# Fitting a nanobody to a Steinernema VWFC domain-containing protein

Arginines, an aspartate and small branched side chains lie close together at this site on a VWFC domain-containing protein from Steinernema. A binder faces the problem of covering greasy patches without stranding the charges and backbone groups beside them. Every structure and change in binding described here came from computational prediction, with no laboratory measurement.

Target sequence: MNVLIPLFFAVLVSAQAERSYLPGSWSAWTNVCTDVCGLCGTTVRIRRCLAGTCVGDVREDTKERCGPELCPFPRRTCCGSAKPGREGKHIVCVEPANA

Starting nanobody: QVQLQESGGGLVQAGESLRLSCAASGGIFDLWIMGWFRQAPGKEREFVASIYVEVGLTYAMDFVKGRFTISRDNSKNTLYLQMNSLKPEDTAVYYCAASRNPKVPGKPEKWDYWGQGTQVTVSS

Folding the sequences together gives this model.
Amino acid sequence: MNVLIPLFFAVLVSAQAERSYLPGSWSAWTNVCTDVCGLCGTTVRIRRCLAGTCVGDVREDTKERCGPELCPFPRRTCCGSAKPGREGKHIVCVEPANA
Amino acid sequence: QVQLQESGGGLVQAGESLRLSCAASGGIFDLWIMGWFRQAPGKEREFVASIYVEVGLTYAMDFVKGRFTISRDNSKNTLYLQMNSLKPEDTAVYYCAASRNPKVPGKPEKWDYWGQGTQVTVSS
Repeated sequence: MNVLIPLFFAVLVSAQAERSYLPGSWSAWTNVCTDVCGLCGTTVRIRRCLAGTCVGDVREDTKERCGPELCPFPRRTCCGSAKPGREGKHIVCVEPANA
Repeated sequence: QVQLQESGGGLVQAGESLRLSCAASGGIFDLWIMGWFRQAPGKEREFVASIYVEVGLTYAMDFVKGRFTISRDNSKNTLYLQMNSLKPEDTAVYYCAASRNPKVPGKPEKWDYWGQGTQVTVSS
């Protein structure tokens, strides 16, 4: 919204005066997981408004699974249909191959 | 400087419920995540649950899953832990914690700010 265009603003601005926005400064997106192991979580990316008025969401949920490390006892080792499997030189939770 | 003040601890019988509160004050606008830890006598402090302040995303450890619920009242800058179906093994000092780092592990040494703790004792 332009704040300095004077008189024709009076009419247009009645709808916009309630929501004066300065462009905000968003933080970078940061990926976090909803869980820590077992491939039990999904990736969520989050950010926050650092300055001004930010337009947009603070969070975007995804369906990308995350946290593949094996869960320590007493947690179930892997969630859902995931099972311990090899990924390179590590044993992590992986989904079984689908048909 | 962020300050955290817990309250709501006490003595209860097994099966009962208790709600802990943590009031946050000071430079709280740059906190990303708050959480609860607990420490039983002779044990190390262990992670219980966390919430991302702005987004409300929560995580809780399995040993409390379904029994404890973490929440936050943004208008009061207060973190809560609702503890239901309490067991004697839940007996511990419960600590509120907070961090400016959104990627903290469940390790106490990675969290920036701590409350003084509130005692919860569950009798059998």

Residues are numbered sequentially along each chain, without an antibody numbering scheme. In the starting model, the nanobody's CDR1 met the target's I46, R47 and R48, CDR2 stretched from the target's V58 across to D35 and V36, and CDR3 rested on the target's T30. Framework D62 formed a salt bridge with the target's R75. All changes were made in the nanobody, and each candidate was compared with the working design, the best one up to that point.

## L31R and V55A

Combining L31R in CDR1 with V55A in CDR2 was predicted to be severely damaging. L31 had grazed the target's R48, while V55 lay against its I46, V58 and R59. The candidate could not be placed reliably and was dropped. Repulsion between the new arginine and the target's R48 was plausible, though this pair could not separate the two changes.

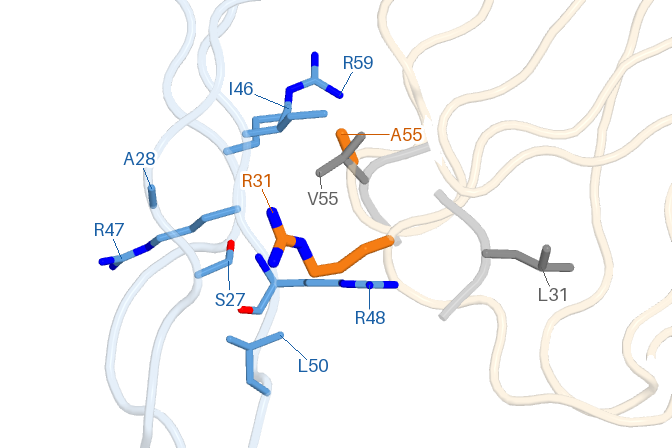
L31R and V55A laid onto the earlier pose near target I46, R48 and R59, with old side chains gray, new ones orange and target residues blue. The close-ups each come from a single predicted structure, whose polar contacts are dashed; the text follows the consensus of the predictions, so the two can differ.

## V55A and K103G

Pairing V55A with K103G in CDR3 was predicted to be neutral, and neither was kept. Alanine lost the target's V58 but retained I46 and R59, with a backbone hydrogen bond to the latter. Glycine gave up the lysine's contact with target T30, and the nanobody's D30 lost its backbone bond to target R48. That alanine was tolerated here cast suspicion on L31R in the previous candidate.

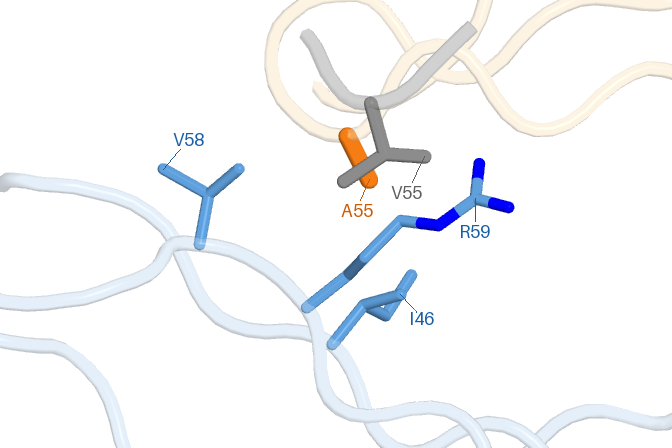
V55A beside target I46, V58 and R59.

## L57S

Predicted affinity fell sharply with L57S alone, which was rejected. This CDR2 leucine had leaned on the target's T34, and with serine no dependable binding arrangement emerged. A small hydroxyl-bearing side chain probably could not replace leucine's nonpolar bulk.

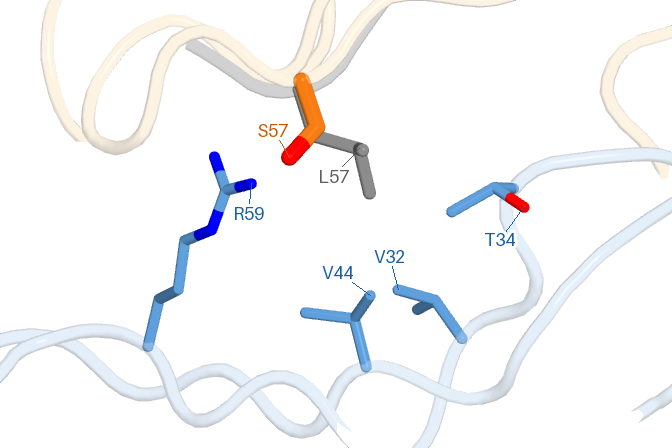
L57S laid onto the earlier pose, near target V32, T34, V44 and R59.

## W32Y and D112T

The candidate with W32Y in CDR1 and D112T in CDR3 ranked far worse and was discarded. W32 had covered the target's I46, R47 and R48, whereas D112 had no consistent partner. The new complex was too uncertain to read. A broad indole suits isoleucine and arginine surfaces, making its loss the likelier cause, though D112T may have contributed.

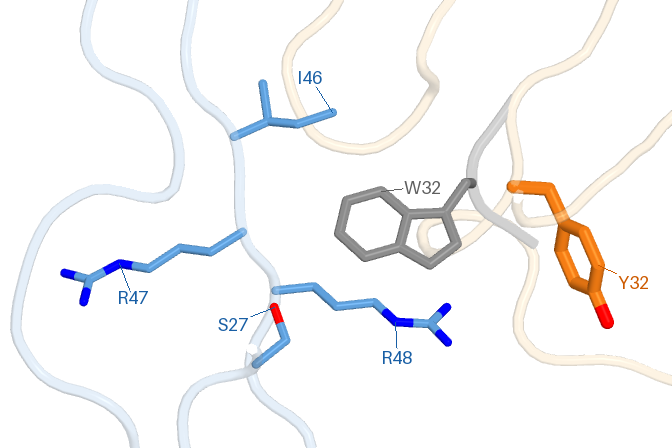
W32Y laid onto the earlier pose, beside target I46, R47 and R48.

## L57W and P102V

Together, L57W and P102V were predicted to be strongly deleterious, so both were left behind. They replaced the leucine against target T34 and the CDR3 proline against target T30, and no credible pose resulted. Tryptophan may have crowded its site, or valine may have loosened a loop that proline had stiffened.

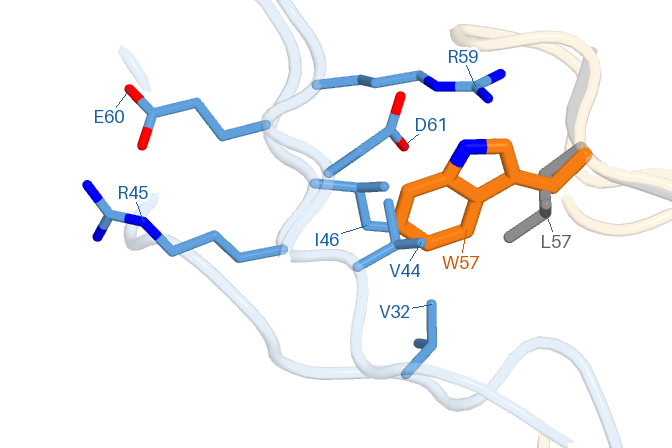
L57W laid onto the earlier pose, near target V32, V44, I46 and R59.

## E54Y and K103R

With E54Y in CDR2 and K103R in CDR3, predicted affinity was lower, and the working design stood. E54 had touched the target's R48 and K103 its T30, but the candidate's placement was uncertain. Removing an acid beside an arginine seemed the more disruptive step, since K103R preserved charge, but neither change was tested alone.

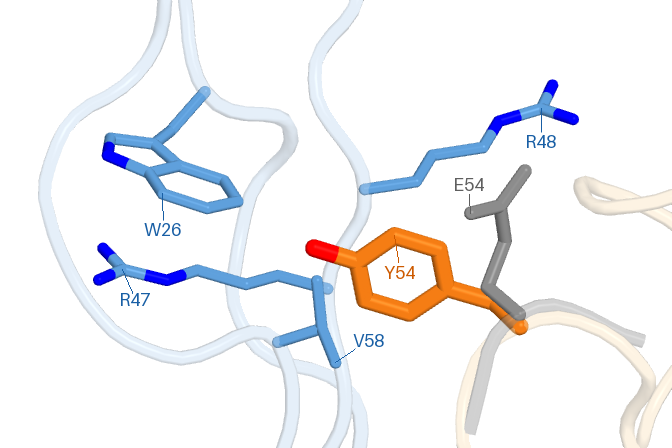
E54Y laid onto the earlier pose, near target W26, R47, R48 and V58.

## V55P and N101D

V55P with N101D was predicted to be tolerated, without a gain that would carry it forward. Like alanine, proline kept the target's I46 and R59 and lost V58. CDR3 position 101 made no lasting contact in either form. Elsewhere, the nanobody's L31 gained a backbone hydrogen bond to target R48, and its K65 moved away from the like-charged target R75.

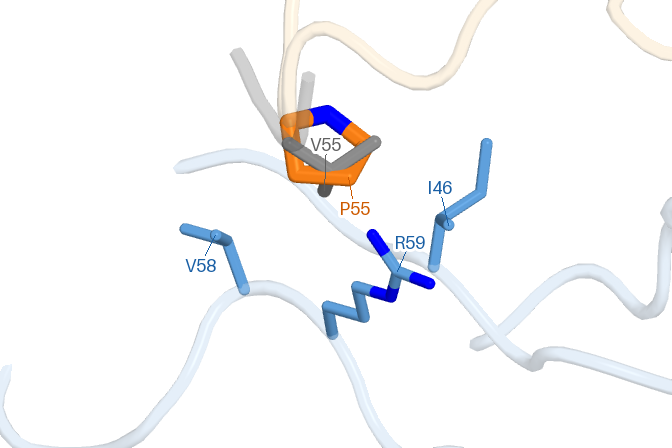
V55P beside target I46, V58 and R59.

## D30S and G106V

D30S in CDR1 with G106V in CDR3 ranked better and became the working design. Serine only brushed the target's R48, where aspartate had made a backbone hydrogen bond, and valine added a light touch on target V36. The nanobody's L31 bonded to R48 and its K65 left target R75, but both shifts had just occurred without benefit. The contacts did not clearly explain the gain.

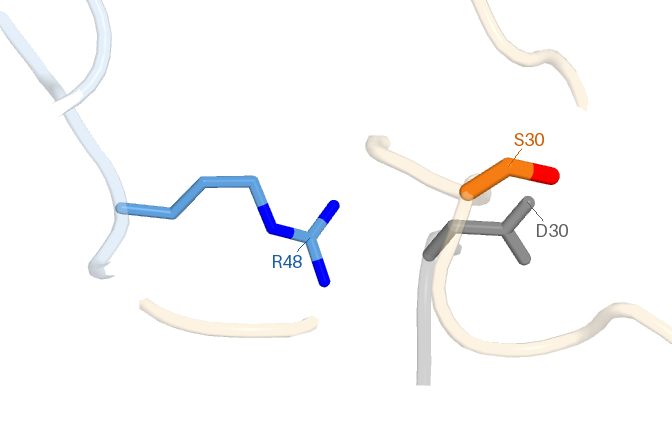
D30S beside target R48.

## W32Y and V106G

Predicted affinity decreased steeply when W32Y was combined with the reversion V106G, and the candidate was set aside. The indole against target I46, R47 and R48 was gone, as was the slight contact with target V36, and no trustworthy pose remained. Earlier designs had docked with glycine at 106, which again pointed toward W32Y.

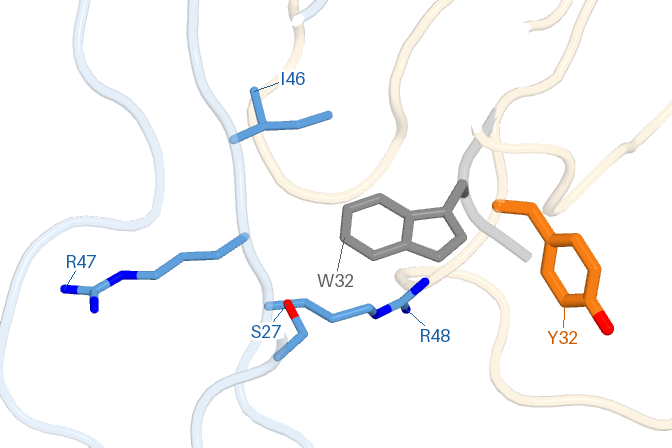
W32Y laid onto the earlier pose, near target S27, I46, R47 and R48.

## V55Q

On its own, V55Q was predicted to be advantageous, and it was adopted. Glutamine preserved valine's contacts with the target's I46, V58 and R59. It added hydrogen bonds to the backbone of target R47 and V58, while its own backbone bonded to R59. Its amide apparently satisfied polar groups that valine, alanine and proline side chains could not.

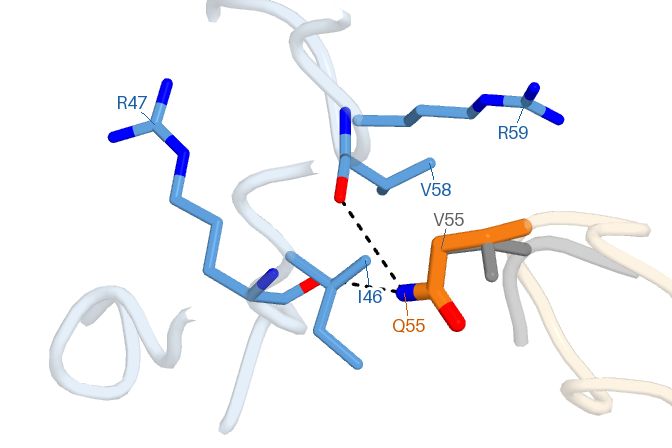
V55Q among target I46, R47, V58 and R59.

## Y59A

Y59A ranked far worse and was not retained. The CDR2 tyrosine had lain across the target's D35 and V36, and alanine made no persistent contact. A methyl group was presumably too short to cover that loop.

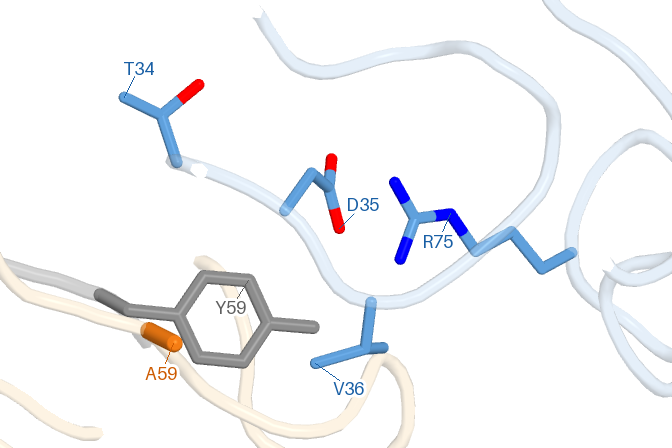
Y59A near target T34, D35, V36 and R75.

## F29S and P105R

Predicted affinity increased with F29S in CDR1 and P105R in CDR3, and both entered the working design. Serine kept phenylalanine's backbone hydrogen bond to target R48. Arginine reached the target where proline had not, lying against V36 and bonding to the backbone of D35. The nanobody's Y59 also gained a hydrogen bond to target R75. The added reach was an attractive explanation, but the changes arrived together.

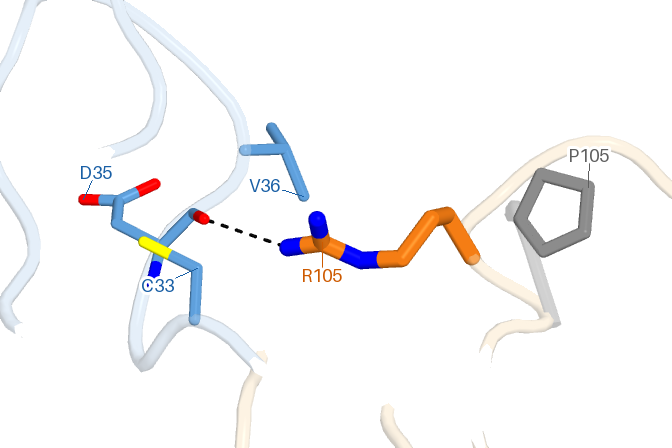
P105R beside target C33, D35 and V36.

## L31I and P102R

The pair L31I and P102R was predicted to be deleterious and went no further. Isoleucine kept the backbone bond to target R48, which the nanobody's E54 now touched. Arginine stayed against target T30 and added hydrogen bonds to it and to the backbone of target A28. However, the nanobody's Q55 lost its bond to target V58, Y59 its bond to target D35, and K103 its contact with T30. The local gains seemed to come at the expense of the wider fit.

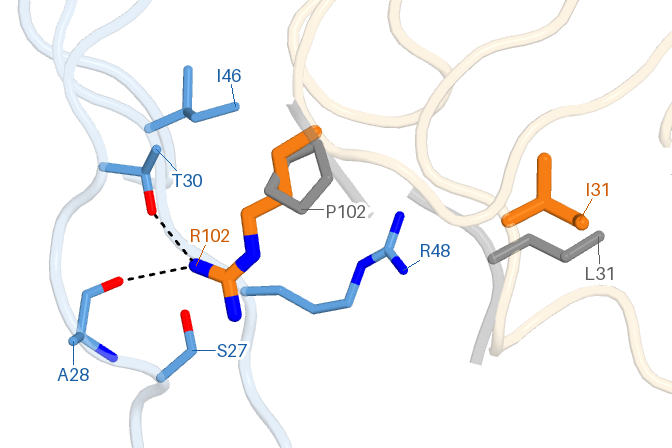
P102R and L31I near target A28, T30, I46 and R48.

## Y59L

Predicted affinity was lower with Y59L, so tyrosine stayed. Leucine still covered the target's D35 and V36 but could not reproduce the hydrogen bonds to D35 and R75, and a new contact between the nanobody's E54 and target R48 did not compensate. Taken with Y59A, this suggested that both bulk and hydroxyl mattered.

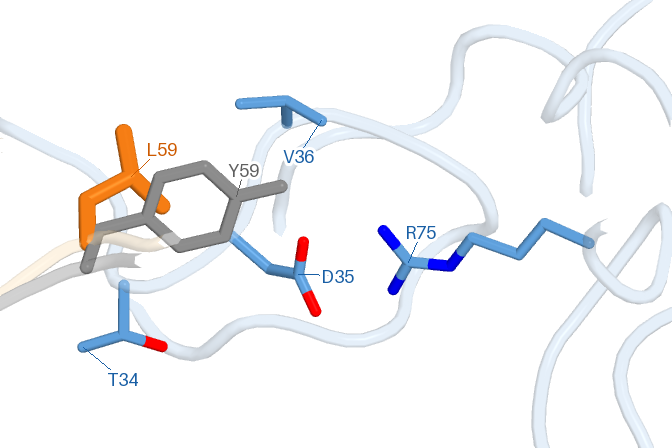
Y59L near target D35, V36 and R75.

## W32Q and Y59K

Introducing W32Q with Y59K was predicted to be highly damaging, and both were rejected. Flexible polar chains replaced the rings against the target's I46–R48 stretch and D35–V36 loop, leaving no well-defined complex. Lysine might also have been repelled by target R75, but the blame could not be divided.

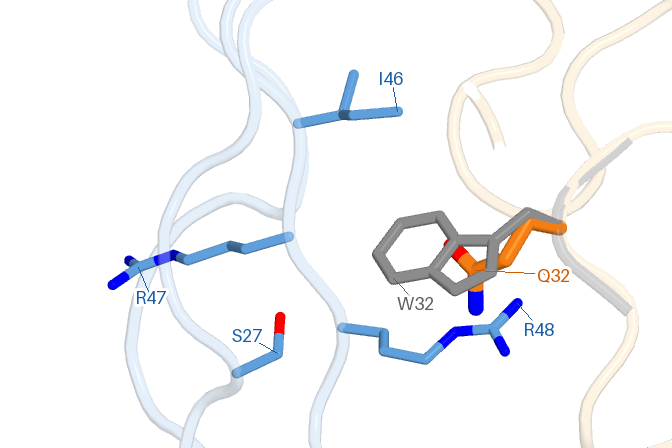
W32Q laid onto the earlier pose, beside target I46, R47 and R48.

## Y52A

The single change Y52A ranked much worse and was discarded. This CDR2 tyrosine had rested on the target's V32 and I46, and alanine held neither. The nanobody's Q55 also lost its bond to the backbone of target V58, so the ring probably both covered a hydrophobic patch and helped position its own loop.

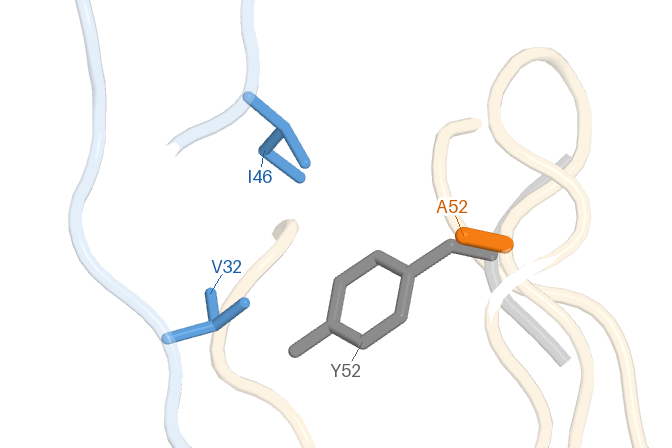
Y52A near target V32 and I46.

## R105M

R105M was predicted to be neutral, and the working design kept arginine. Methionine maintained the contact with target V36 but lost the hydrogen bond to the backbone of target D35. That bond and the positive charge therefore looked dispensable, with a long side chain apparently sufficient.

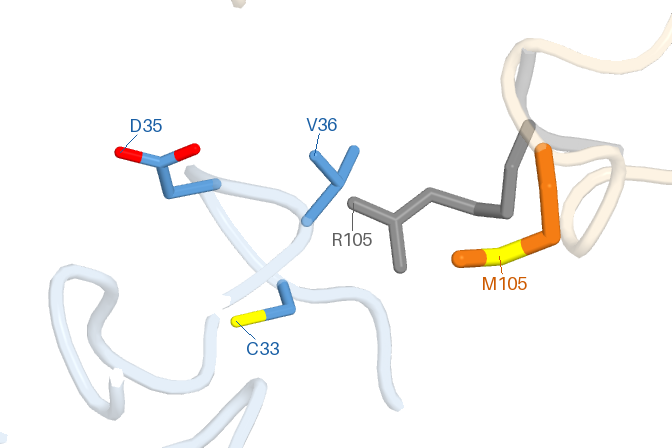
R105M beside target C33, D35 and V36.

## W32Y and R100G

When W32Y was paired with R100G in CDR3, the candidate ranked worse and was not kept. Tyrosine held the target's R48 but lost I46 and R47, while position 100 had no stable target contact before or after. This supported the idea that the smaller ring covered too little, although W32Y was never tested alone.

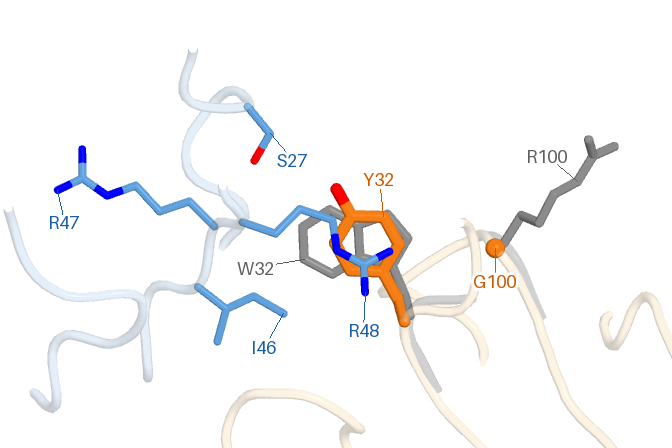
W32Y and R100G, with target S27, I46, R47 and R48.

## S29D

Predicted affinity was essentially unchanged by S29D, and serine remained. Aspartate made the same backbone hydrogen bond to target R48 as serine and phenylalanine had, consistent with a contact that depended little on the side chain.

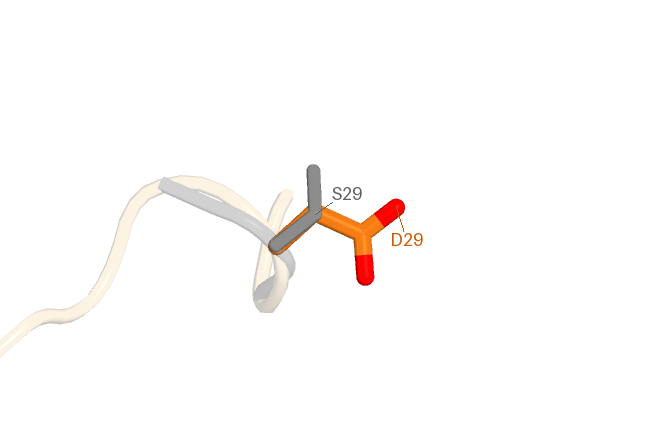
S29D, with no target residue close enough to be drawn.

## The final design

The best design carried F29S, D30S, V55Q, P105R and G106V. It ranked far better than the start, with a confidently predicted interface.

Final sequence: QVQLQESGGGLVQAGESLRLSCAASGGISSLWIMGWFRQAPGKEREFVASIYVEQGLTYAMDFVKGRFTISRDNSKNTLYLQMNSLKPEDTAVYYCAASRNPKVRVKPEKWDYWGQGTQVTVSS

In this model, the backbones of the nanobody's S29, S30 and L31 bonded to target R48, and E54 formed a salt bridge with it. The nanobody's L57 now lay against target V44 and R59, and K103 bonded to the backbone of target N31.

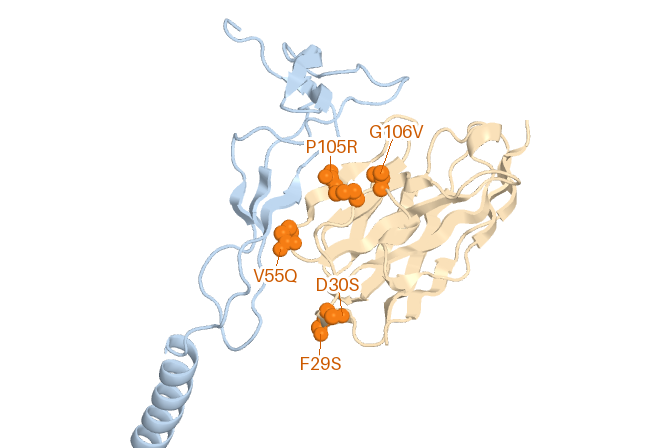
The final complex, with the target pale blue, the nanobody pale orange and side chains that differ from the start as orange spheres.

## What this target wants from a binder

The predictions favored an aromatic core on the nanobody: W32 over the target's I46–R48 stretch, Y52 on its V32 and I46, and Y59 across its D35–V36 loop, bonding to D35 and R75. They also favored a medium-sized hydrophobic residue at 57 and glutamine at 55, whose amide reached the target's backbone. Position 105 accepted long side chains against target V36, charged or not, and position 29 was permissive. The acids E54 and D62 complemented target R48 and R75, though their individual worth was not established.

The clearest things to avoid were shrinking the nanobody's Y52, L57 or Y59 and losing the hydroxyl at 59. On evidence from paired changes only, the predictions also disfavored replacing W32 or P102 and placing arginine at 31, beside the target's R48.